Minibinder variants against the flagellar transcriptional regulator FlhD

The target is FlhD from Acidovorax sp.

Target sequence: MTSEQLLAEIREANLTYLMLAQTLIRQDKAEAVFRLGLNEEAADILASLSAAQVLKLASRNTLLCSFRVDDELVWSLLTSHNTPRKAASEATNTLHANILMASRVSEVL

Starting binder sequence: SKAELRRMANLPEARRLIRDSARRQVEALNGGDLQGVLKARREFRRKLYDLFKRKGLSEPDIQEAIRIAIAFLYDEMLSILDRQQ

Folding the sequences together gives this model.
């Protein structure tokens, strides 16, 4: 997949996400704040964006949404055929803590 | 090749589909009509698929040419919006 191909898919996903977000906010801001993980001020700004601003914001090389659950935690749990080892167990706990911190940051955005 | 697939996305019929879908999606976007955008997107992809299939492209090449055409679509949408001010 070329960079141009990837950008096209990201743009479409971002545009859908932004329009859905605006729709949710306009219909029920409190629910949208909860579902989107935005604060009320950010929700007001997002709902006020023009079509041109939305399209320009969608046109970037990264997705606007992110995982709320860290892939490392999910992968660790899904592949957990663990032999309990003290050192390995401690490393796993550290990774789980970092994963949980990352996912909570994503929820606030 | 990438150059060949870009030429396919620039065929007169493909460019007409791009212009038509860009107008529909901008209209829907200006109206806050997510369903209108999604419908226009589905129809655009279907029409391009049919076009590229008739031109004898393989399935992977069809999908690649569609992605290139989507990049052109977004350029056209922005152009329309800039003119509307």
């Amino acid at each position: 997949m070329t960079s141009e191909q990837l950008l096209a898919e990201i743009r479409e996903a971002n545009l859908t996400y932004l329009m859905l977000a605006q729709t949710l906010i306009r219909q029920d801001k409190a629910e949208a704040v909860f579902r989107l993980g935005l604060n009320e001020e950010a929700a007001d700004i997002l709902a006020s964006l023009s079509a041109a601003q939305v399209l320009k914001l969608a046109s970037r090389n990264t997705l606007l949404c992110s995982f709320r659950v860290d892939d490392e935690l999910v992968w660790s749990l899904l592949t957990s055929h663990n032999t309990p080892r003290k050192a390995a167990s401690e490393a796993t706990n550290t990774l789980h803590a970092n994963i949980l911190m990352a996912s909570r940051v994503s929820e606030v955005l | 090749s990438k150059a060949e697939l870009r030429r396919m996305a620039n065929l007169p019929e493909a460019r007409r589909l791009i212009r038509d879908s860009a107008r529909r999606q901008v209209e829907a976007l200006n109206g806050g009509d997510l369903q209108g955008v999604l419908k226009a997107r589905r129809e655009f992809r279907r029409k391009l698929y049919d076009l590229f299939k008739r031109k004898g492209l393989s399935e992977p090449d069809i999908q690649e040419a569609i992605r290139i055409a989507i990049a052109f679509l977004y350029d056209e949408m922005l152009s329309i919006l800039d003119r509307q001010q």

All structures and outcomes described here are computed predictions about the binding interface, not measurements.

1. The first mutant carries K2->R in the binder's first helix, and predicted affinity is essentially unchanged. The lysine forms a salt bridge with target E4, and the arginine keeps that bridge while also resting against the glutamate. Binder R6 meanwhile loses its own bridge to target E4. Either positive side chain seems adequate, and the starting design remains the parent sequence.

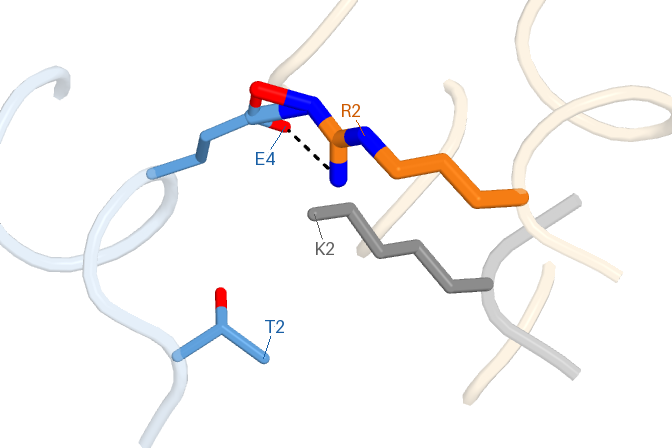
K2->R beside target T2 and E4, with the old side chain in gray, the new one in orange and target residues in blue. Here and below, any dashes link polar atoms that lie close in one sampled model; the description keeps to bonds found in a majority of the models.

2. With L29->F in helix 2 and L34->Y and V37->Y in helix 3, the mutant is predicted to bind slightly more weakly. All three original side chains lie against target M19. F29 adds target L15, Y34 adds target T16, and Y37 exchanges target M19 for L15. The rings reach more of the surface without benefit, perhaps because this patch suits aliphatic shapes better. The parent sequence stays.

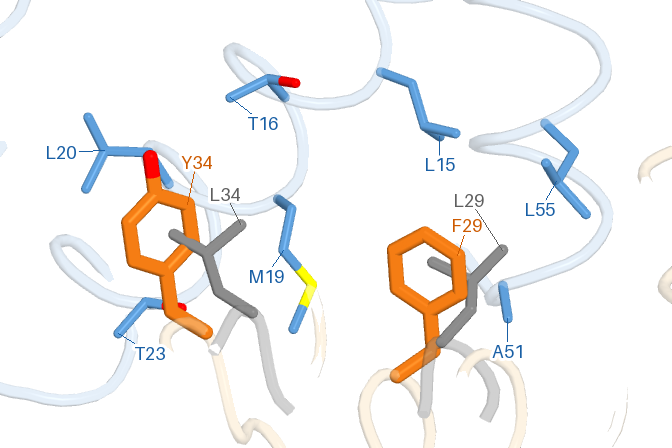
L29->F and L34->Y with target L15, T16, M19, L20 and A51.

3. Combining V37->L in helix 3 with A71->G and L78->E in helix 4 gives higher predicted affinity. V37 meets only target M19, whereas the longer leucine spans target L15 and M19, and binder L29 now reaches target L15 too. G71 gives up a marginal contact with target R11, and E78 loses the leucine's packing against target L55 and K56. Better hydrophobic cover of target L15 is a plausible cause, though the replacements are not tested separately. This mutant becomes the parent sequence.

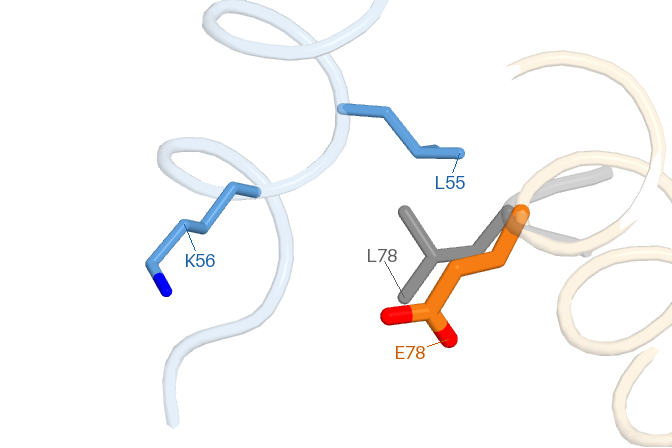
L78->E beside target L55 and K56.

4. The set L34->T, L38->S, R45->K and E64->I is predicted to be harmful. In helix 3, T34 touches target M19 instead of L20, S38 loses a faint contact with target T16, and K45 preserves the salt bridge to target E12. In helix 4, I64 lies against target T2 but cannot make the glutamate's hydrogen bond to target Q5. Shrinking two leucines to small polar residues may cost hydrophobic packing, and the lost hydrogen bond may add to that. Nothing is carried forward.

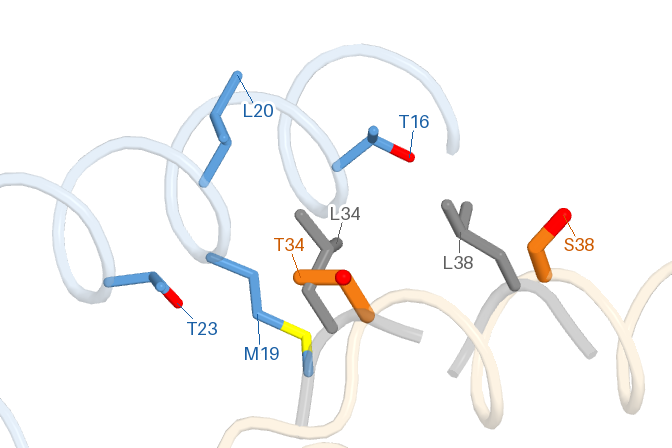
L34->T and L38->S with target T16, M19, L20 and T23.

5. For L29->I, G32->Q, L37->V and R41->L together, predicted affinity is far lower. The binder cannot be placed reliably on the target, so only the old contacts offer clues. L29 and L37 cover target L15 and M19, and G32 sits in a loop at the rim. R41, in helix 3, forms a salt bridge with target E12 and hydrogen bonds to that residue's backbone and to target T16. A leucine side chain can make none of these polar bonds, so it is a likely contributor. The mutant is set aside.

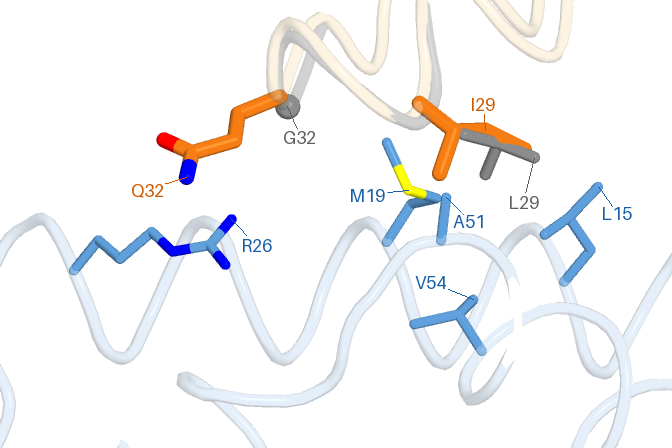
L29->I and G32->Q with target L15, M19, R26 and A51.

6. A mutant bearing L29->I, G32->D, R67->Q and Q85->W is predicted to bind more weakly. I29 retains target L15 and M19 and adds A51, while D32 gains a hydrogen bond to target T23 and a salt bridge to target R26. In helix 4, Q67 keeps target Q5, adds target A8 and hydrogen bonds to target E9. The terminal W85 finds no lasting partner. These mostly favorable-looking contacts do not explain the decline, and the parent sequence is retained.

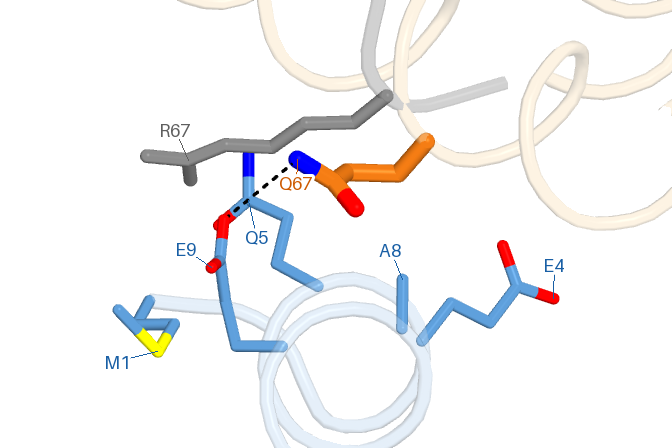
R67->Q with target E4, Q5, A8 and E9.

7. Together, R41->L, R45->H and M77->I are predicted to be very harmful, and no dependable bound arrangement emerges. In the parent sequence, both helix 3 arginines pair with target E12, while M77 in helix 4 rests on target L55. Leucine is neutral and histidine mostly so, which suggests that this acidic spot loses the positive partners it needs. A contribution from I77 cannot be excluded. All three are dropped.

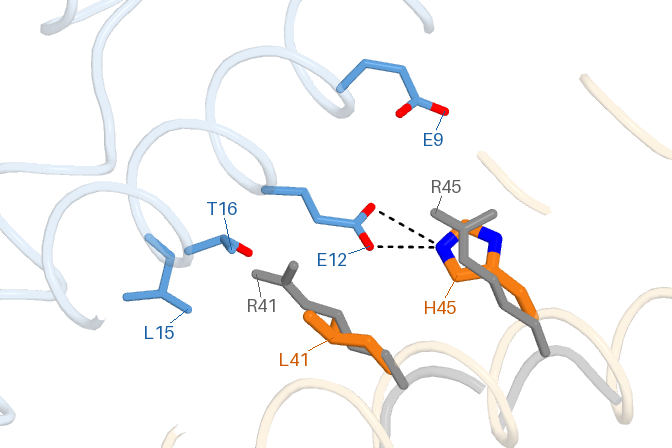
R41->L and R45->H with target E9, E12, L15 and T16.

8. N30->A in helix 2, with L34->Y and L38->T in helix 3, leaves predicted affinity much lower. Position 30 only grazes target A51 before and after. Y34 shifts from target L20 to M19, and T38 loses a light touch on target T16. Elsewhere, binder R41 loses its salt bridge to target E12 and binder Y74 leaves target L15, so changes at the edge may be unsettling the center of the interface. The parent sequence stands.

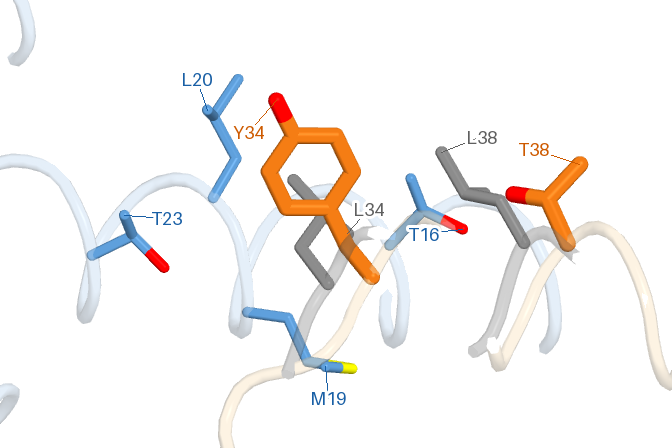
L34->Y and L38->T with target T16, M19, L20 and T23.

9. K2->R, made in the current parent sequence, is predicted to be harmless but brings no gain. This time R2 merely brushes target T2, and binder R6 takes over the salt bridge to target E4. The two basic positions in helix 1 appear able to stand in for each other. The replacement is not kept.

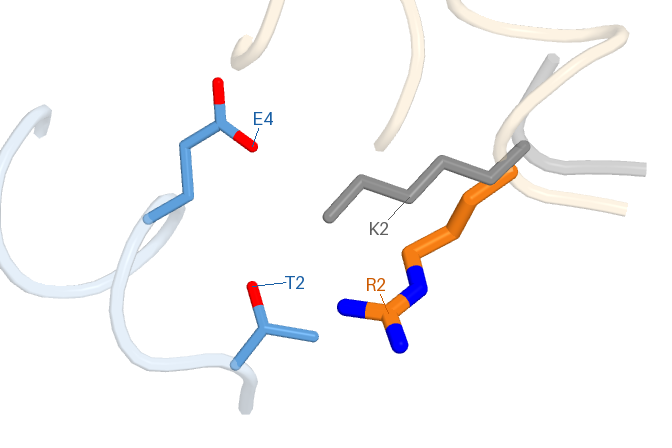
K2->R beside target T2 and E4.

10. D33->L, in the loop before helix 3, leaves predicted affinity about the same. Aspartate and leucine alike only skim target M19, which may be why removing the charge matters so little. Nearby, binder L34 picks up target L109 and binder Q35 hydrogen bonds to the backbone of target V108 and L109, with no evident benefit. D33 stays.

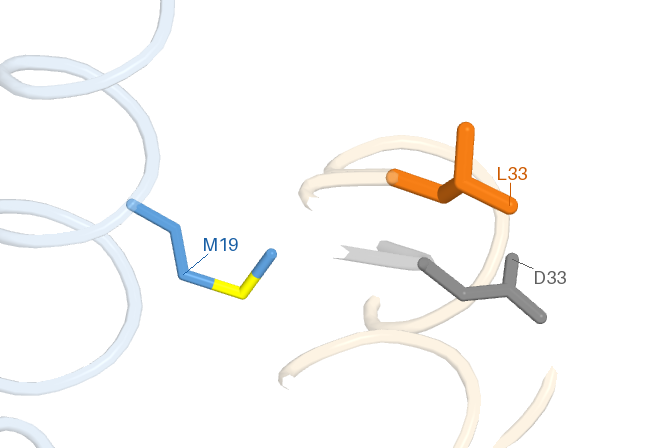
D33->L beside target M19.

11. With N30->Y, Y74->R and M77->I, the mutant is predicted to bind far more weakly, and its position on the target is uncertain. N30 is peripheral in the parent sequence, but Y74 in helix 4 nestles among target R11, E12, L15 and L55, with M77 also against target L55. Putting a flexible cation in place of the ring, near two leucines and another arginine, is a probable source of the loss, though it is not isolated. None is adopted.

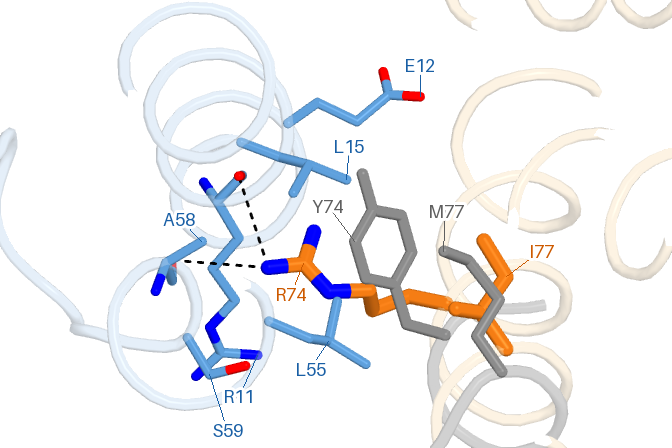
Y74->R and M77->I with target R11, E12, L15 and L55.

12. The loop replacement G32->T is predicted to be slightly harmful. Glycine hardly reaches the target, whereas threonine presses against target Q22, T23 and R26 and hydrogen bonds to that arginine. The added contacts do not account for the result. The loop may prefer a backbone shape that glycine adopts easily, which would also fit the mutants containing Q32 and D32. G32 is retained.

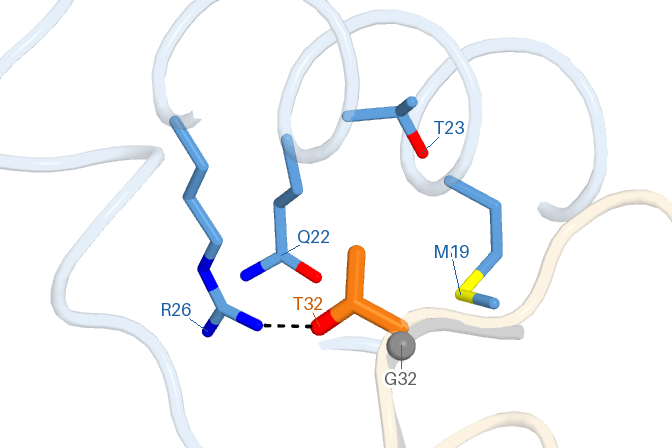
G32->T with target M19, Q22, T23 and R26.

13. Y74->F in helix 4 is predicted to be helpful. The ring sits among the same target residues, R11, E12, L15 and L55, and binder R67 and I70 both gain packing against target A8. The hydroxyl is apparently dispensable, and removing it may let the helix settle closer in this sequence context. The mutant becomes the parent sequence.

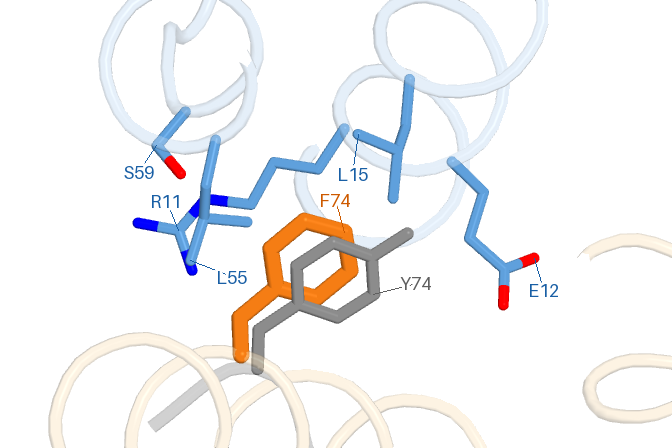
Y74->F with target R11, E12, L15, L55 and S59.

14. When K2->R is added to this parent sequence, predicted affinity hardly moves. R2 keeps the salt bridge with target E4 and also leans on it, binder R6 bridges to the same glutamate, and binder L34 picks up target M19. Extra charge pairing at this end of the interface seems to be worth little, and K2 stays.

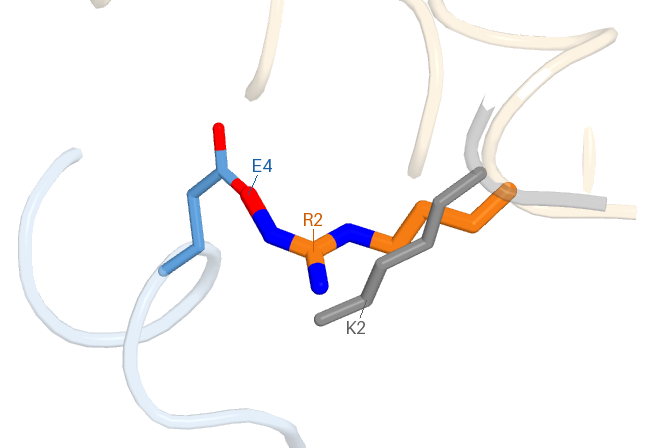
K2->R beside target E4.

15. The combination of L37->H, L38->Y, R41->Y and F74->Q has far lower predicted affinity. H37 still touches target L15 and M19 and adds a hydrogen bond to target E12, while Y38 has no stable contact. Y41 lies against target E12 without the arginine's salt bridge or hydrogen bonds, and binder R45 loses its bridge there too. Q74 trades all of the ring's packing for a hydrogen bond to target S59. Losing both the charge pairing and the aromatic packing probably outweighs the new bonds. The mutant is discarded.

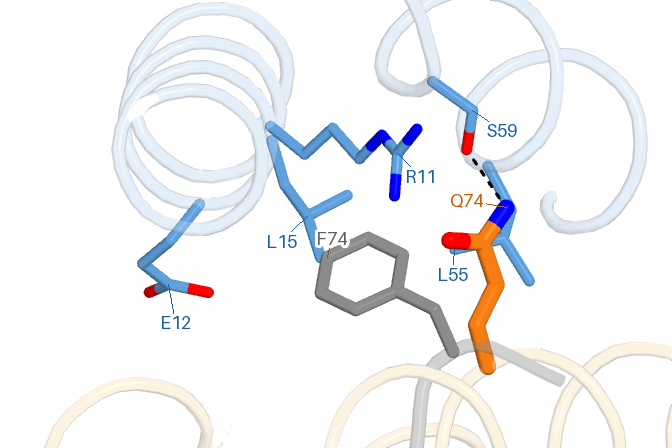
F74->Q with target R11, E12, L15, L55 and S59.

16. With L34->V alone, the binder is predicted to bind more weakly. Leucine, at the start of helix 3, reaches target L20, whereas the shorter valine meets target M19 and T23. Binder R67 also loses a salt bridge to target E9. Leucine's length and shape seem to suit this spot, in keeping with the mutants containing T34 or Y34. L34 is kept.

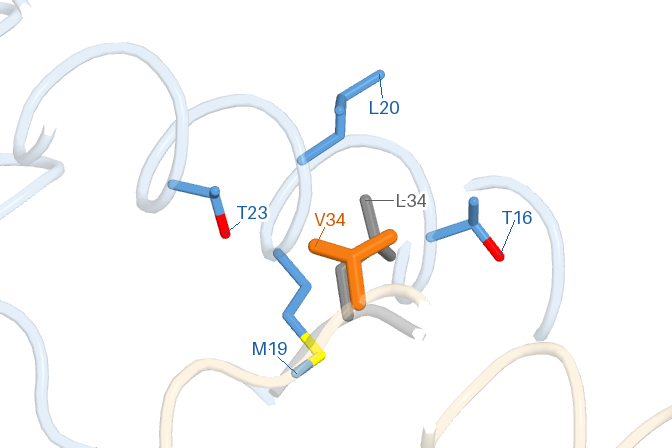
L34->V with target T16, M19, L20 and T23.

17. L37->I in helix 3 lowers predicted affinity. Isoleucine keeps target M19 but loses target L15, and binder F74 also comes away from that leucine. New contacts from binder L29, L34 and L38 to target V54, T16 and V108, respectively, do not compensate. The two side chains are isomers, so the branch point probably matters: isoleucine, like the original valine, branches next to the backbone and misses target L15. The parent sequence is unchanged.

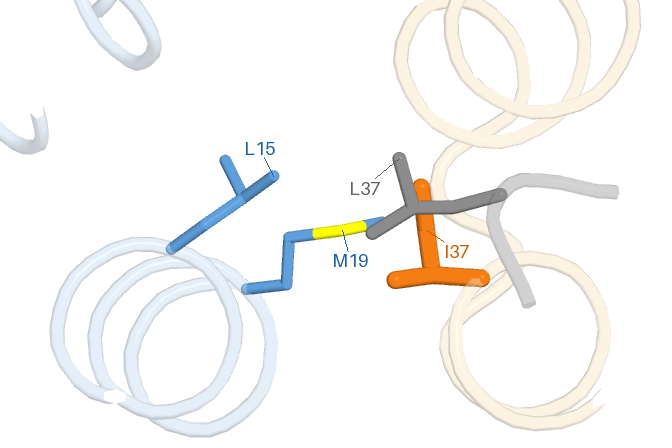
L37->I beside target L15 and M19.

18. The mutant with K2->R, E27->A, R67->A and F74->Y is predicted to bind more tightly. R2 keeps the salt bridge to target E4, position 27 in helix 2 stays out of regular contact, and Y74 has the same neighbors as the phenylalanine. A67 gives up target A8 and the salt bridge to target E9, lying instead against target E4 and Q5. Binder E64 now touches and hydrogen bonds to target T2, and binder I68 meets target E4. A small residue at 67 may let helix 4 approach more closely, but no single replacement can be credited. All four are carried forward.

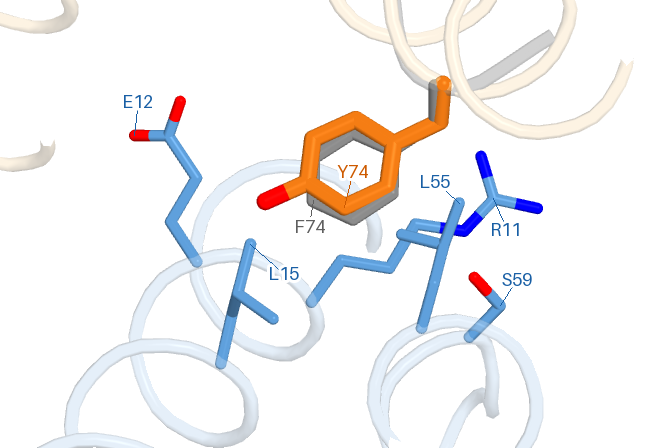
F74->Y with target R11, E12, L15, L55 and S59.

Mutant 18 ranks best in the series, with a confidently modelled interface and far higher predicted affinity than the start. It differs from the start by K2->R, E27->A, V37->L, R67->A, A71->G and L78->E.

Final binder sequence: SRAELRRMANLPEARRLIRDSARRQVAALNGGDLQGLLKARREFRRKLYDLFKRKGLSEPDIQEAIAIAIGFLYDEMESILDRQQ

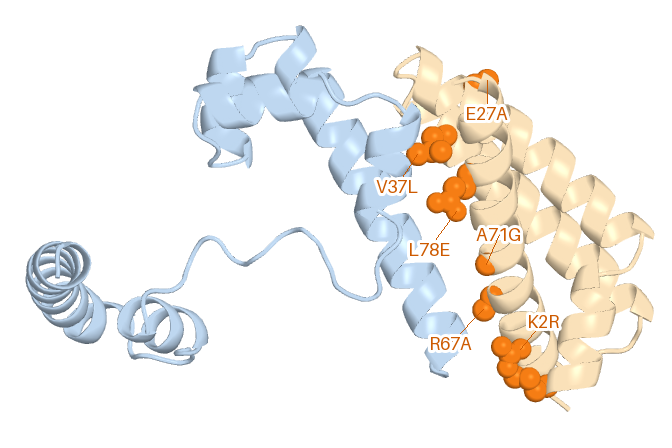
The whole final complex, with the target in pale blue, the binder in pale orange and side chains that differ from the start as orange spheres.

The predictions favor a binder that combines aliphatic packing, an aromatic ring and positive charge. Leucines at binder positions 29 and 37 cover target L15 and M19, and a leucine at 34 reaches target L20. The evidence is most direct at 34 and 37, where even valine and isoleucine, respectively, lower predicted affinity. Binder position 74 favors a ring among target R11, E12, L15 and L55, with binder M77 and L81 continuing the packing over target L55. Phenylalanine beats tyrosine in the direct comparison, although the best design carries tyrosine.

On the polar side, the predictions favor arginines at binder positions 41 and 45, facing target E12, T16 and E9. Every mutant that replaces R41 fares much worse, though each has other replacements too. Near the target's N terminus, the best design uses E64 for hydrogen bonds and a small residue at 67, while lysine and arginine serve about equally at position 2.

The changes to avoid are removing the positive charge opposite target E12, putting a polar, nonaromatic side chain at 74, reshaping the leucines at 34 and 37, and, less seriously, replacing the loop glycine at 32. Extra contacts at the rim do not by themselves raise predicted affinity.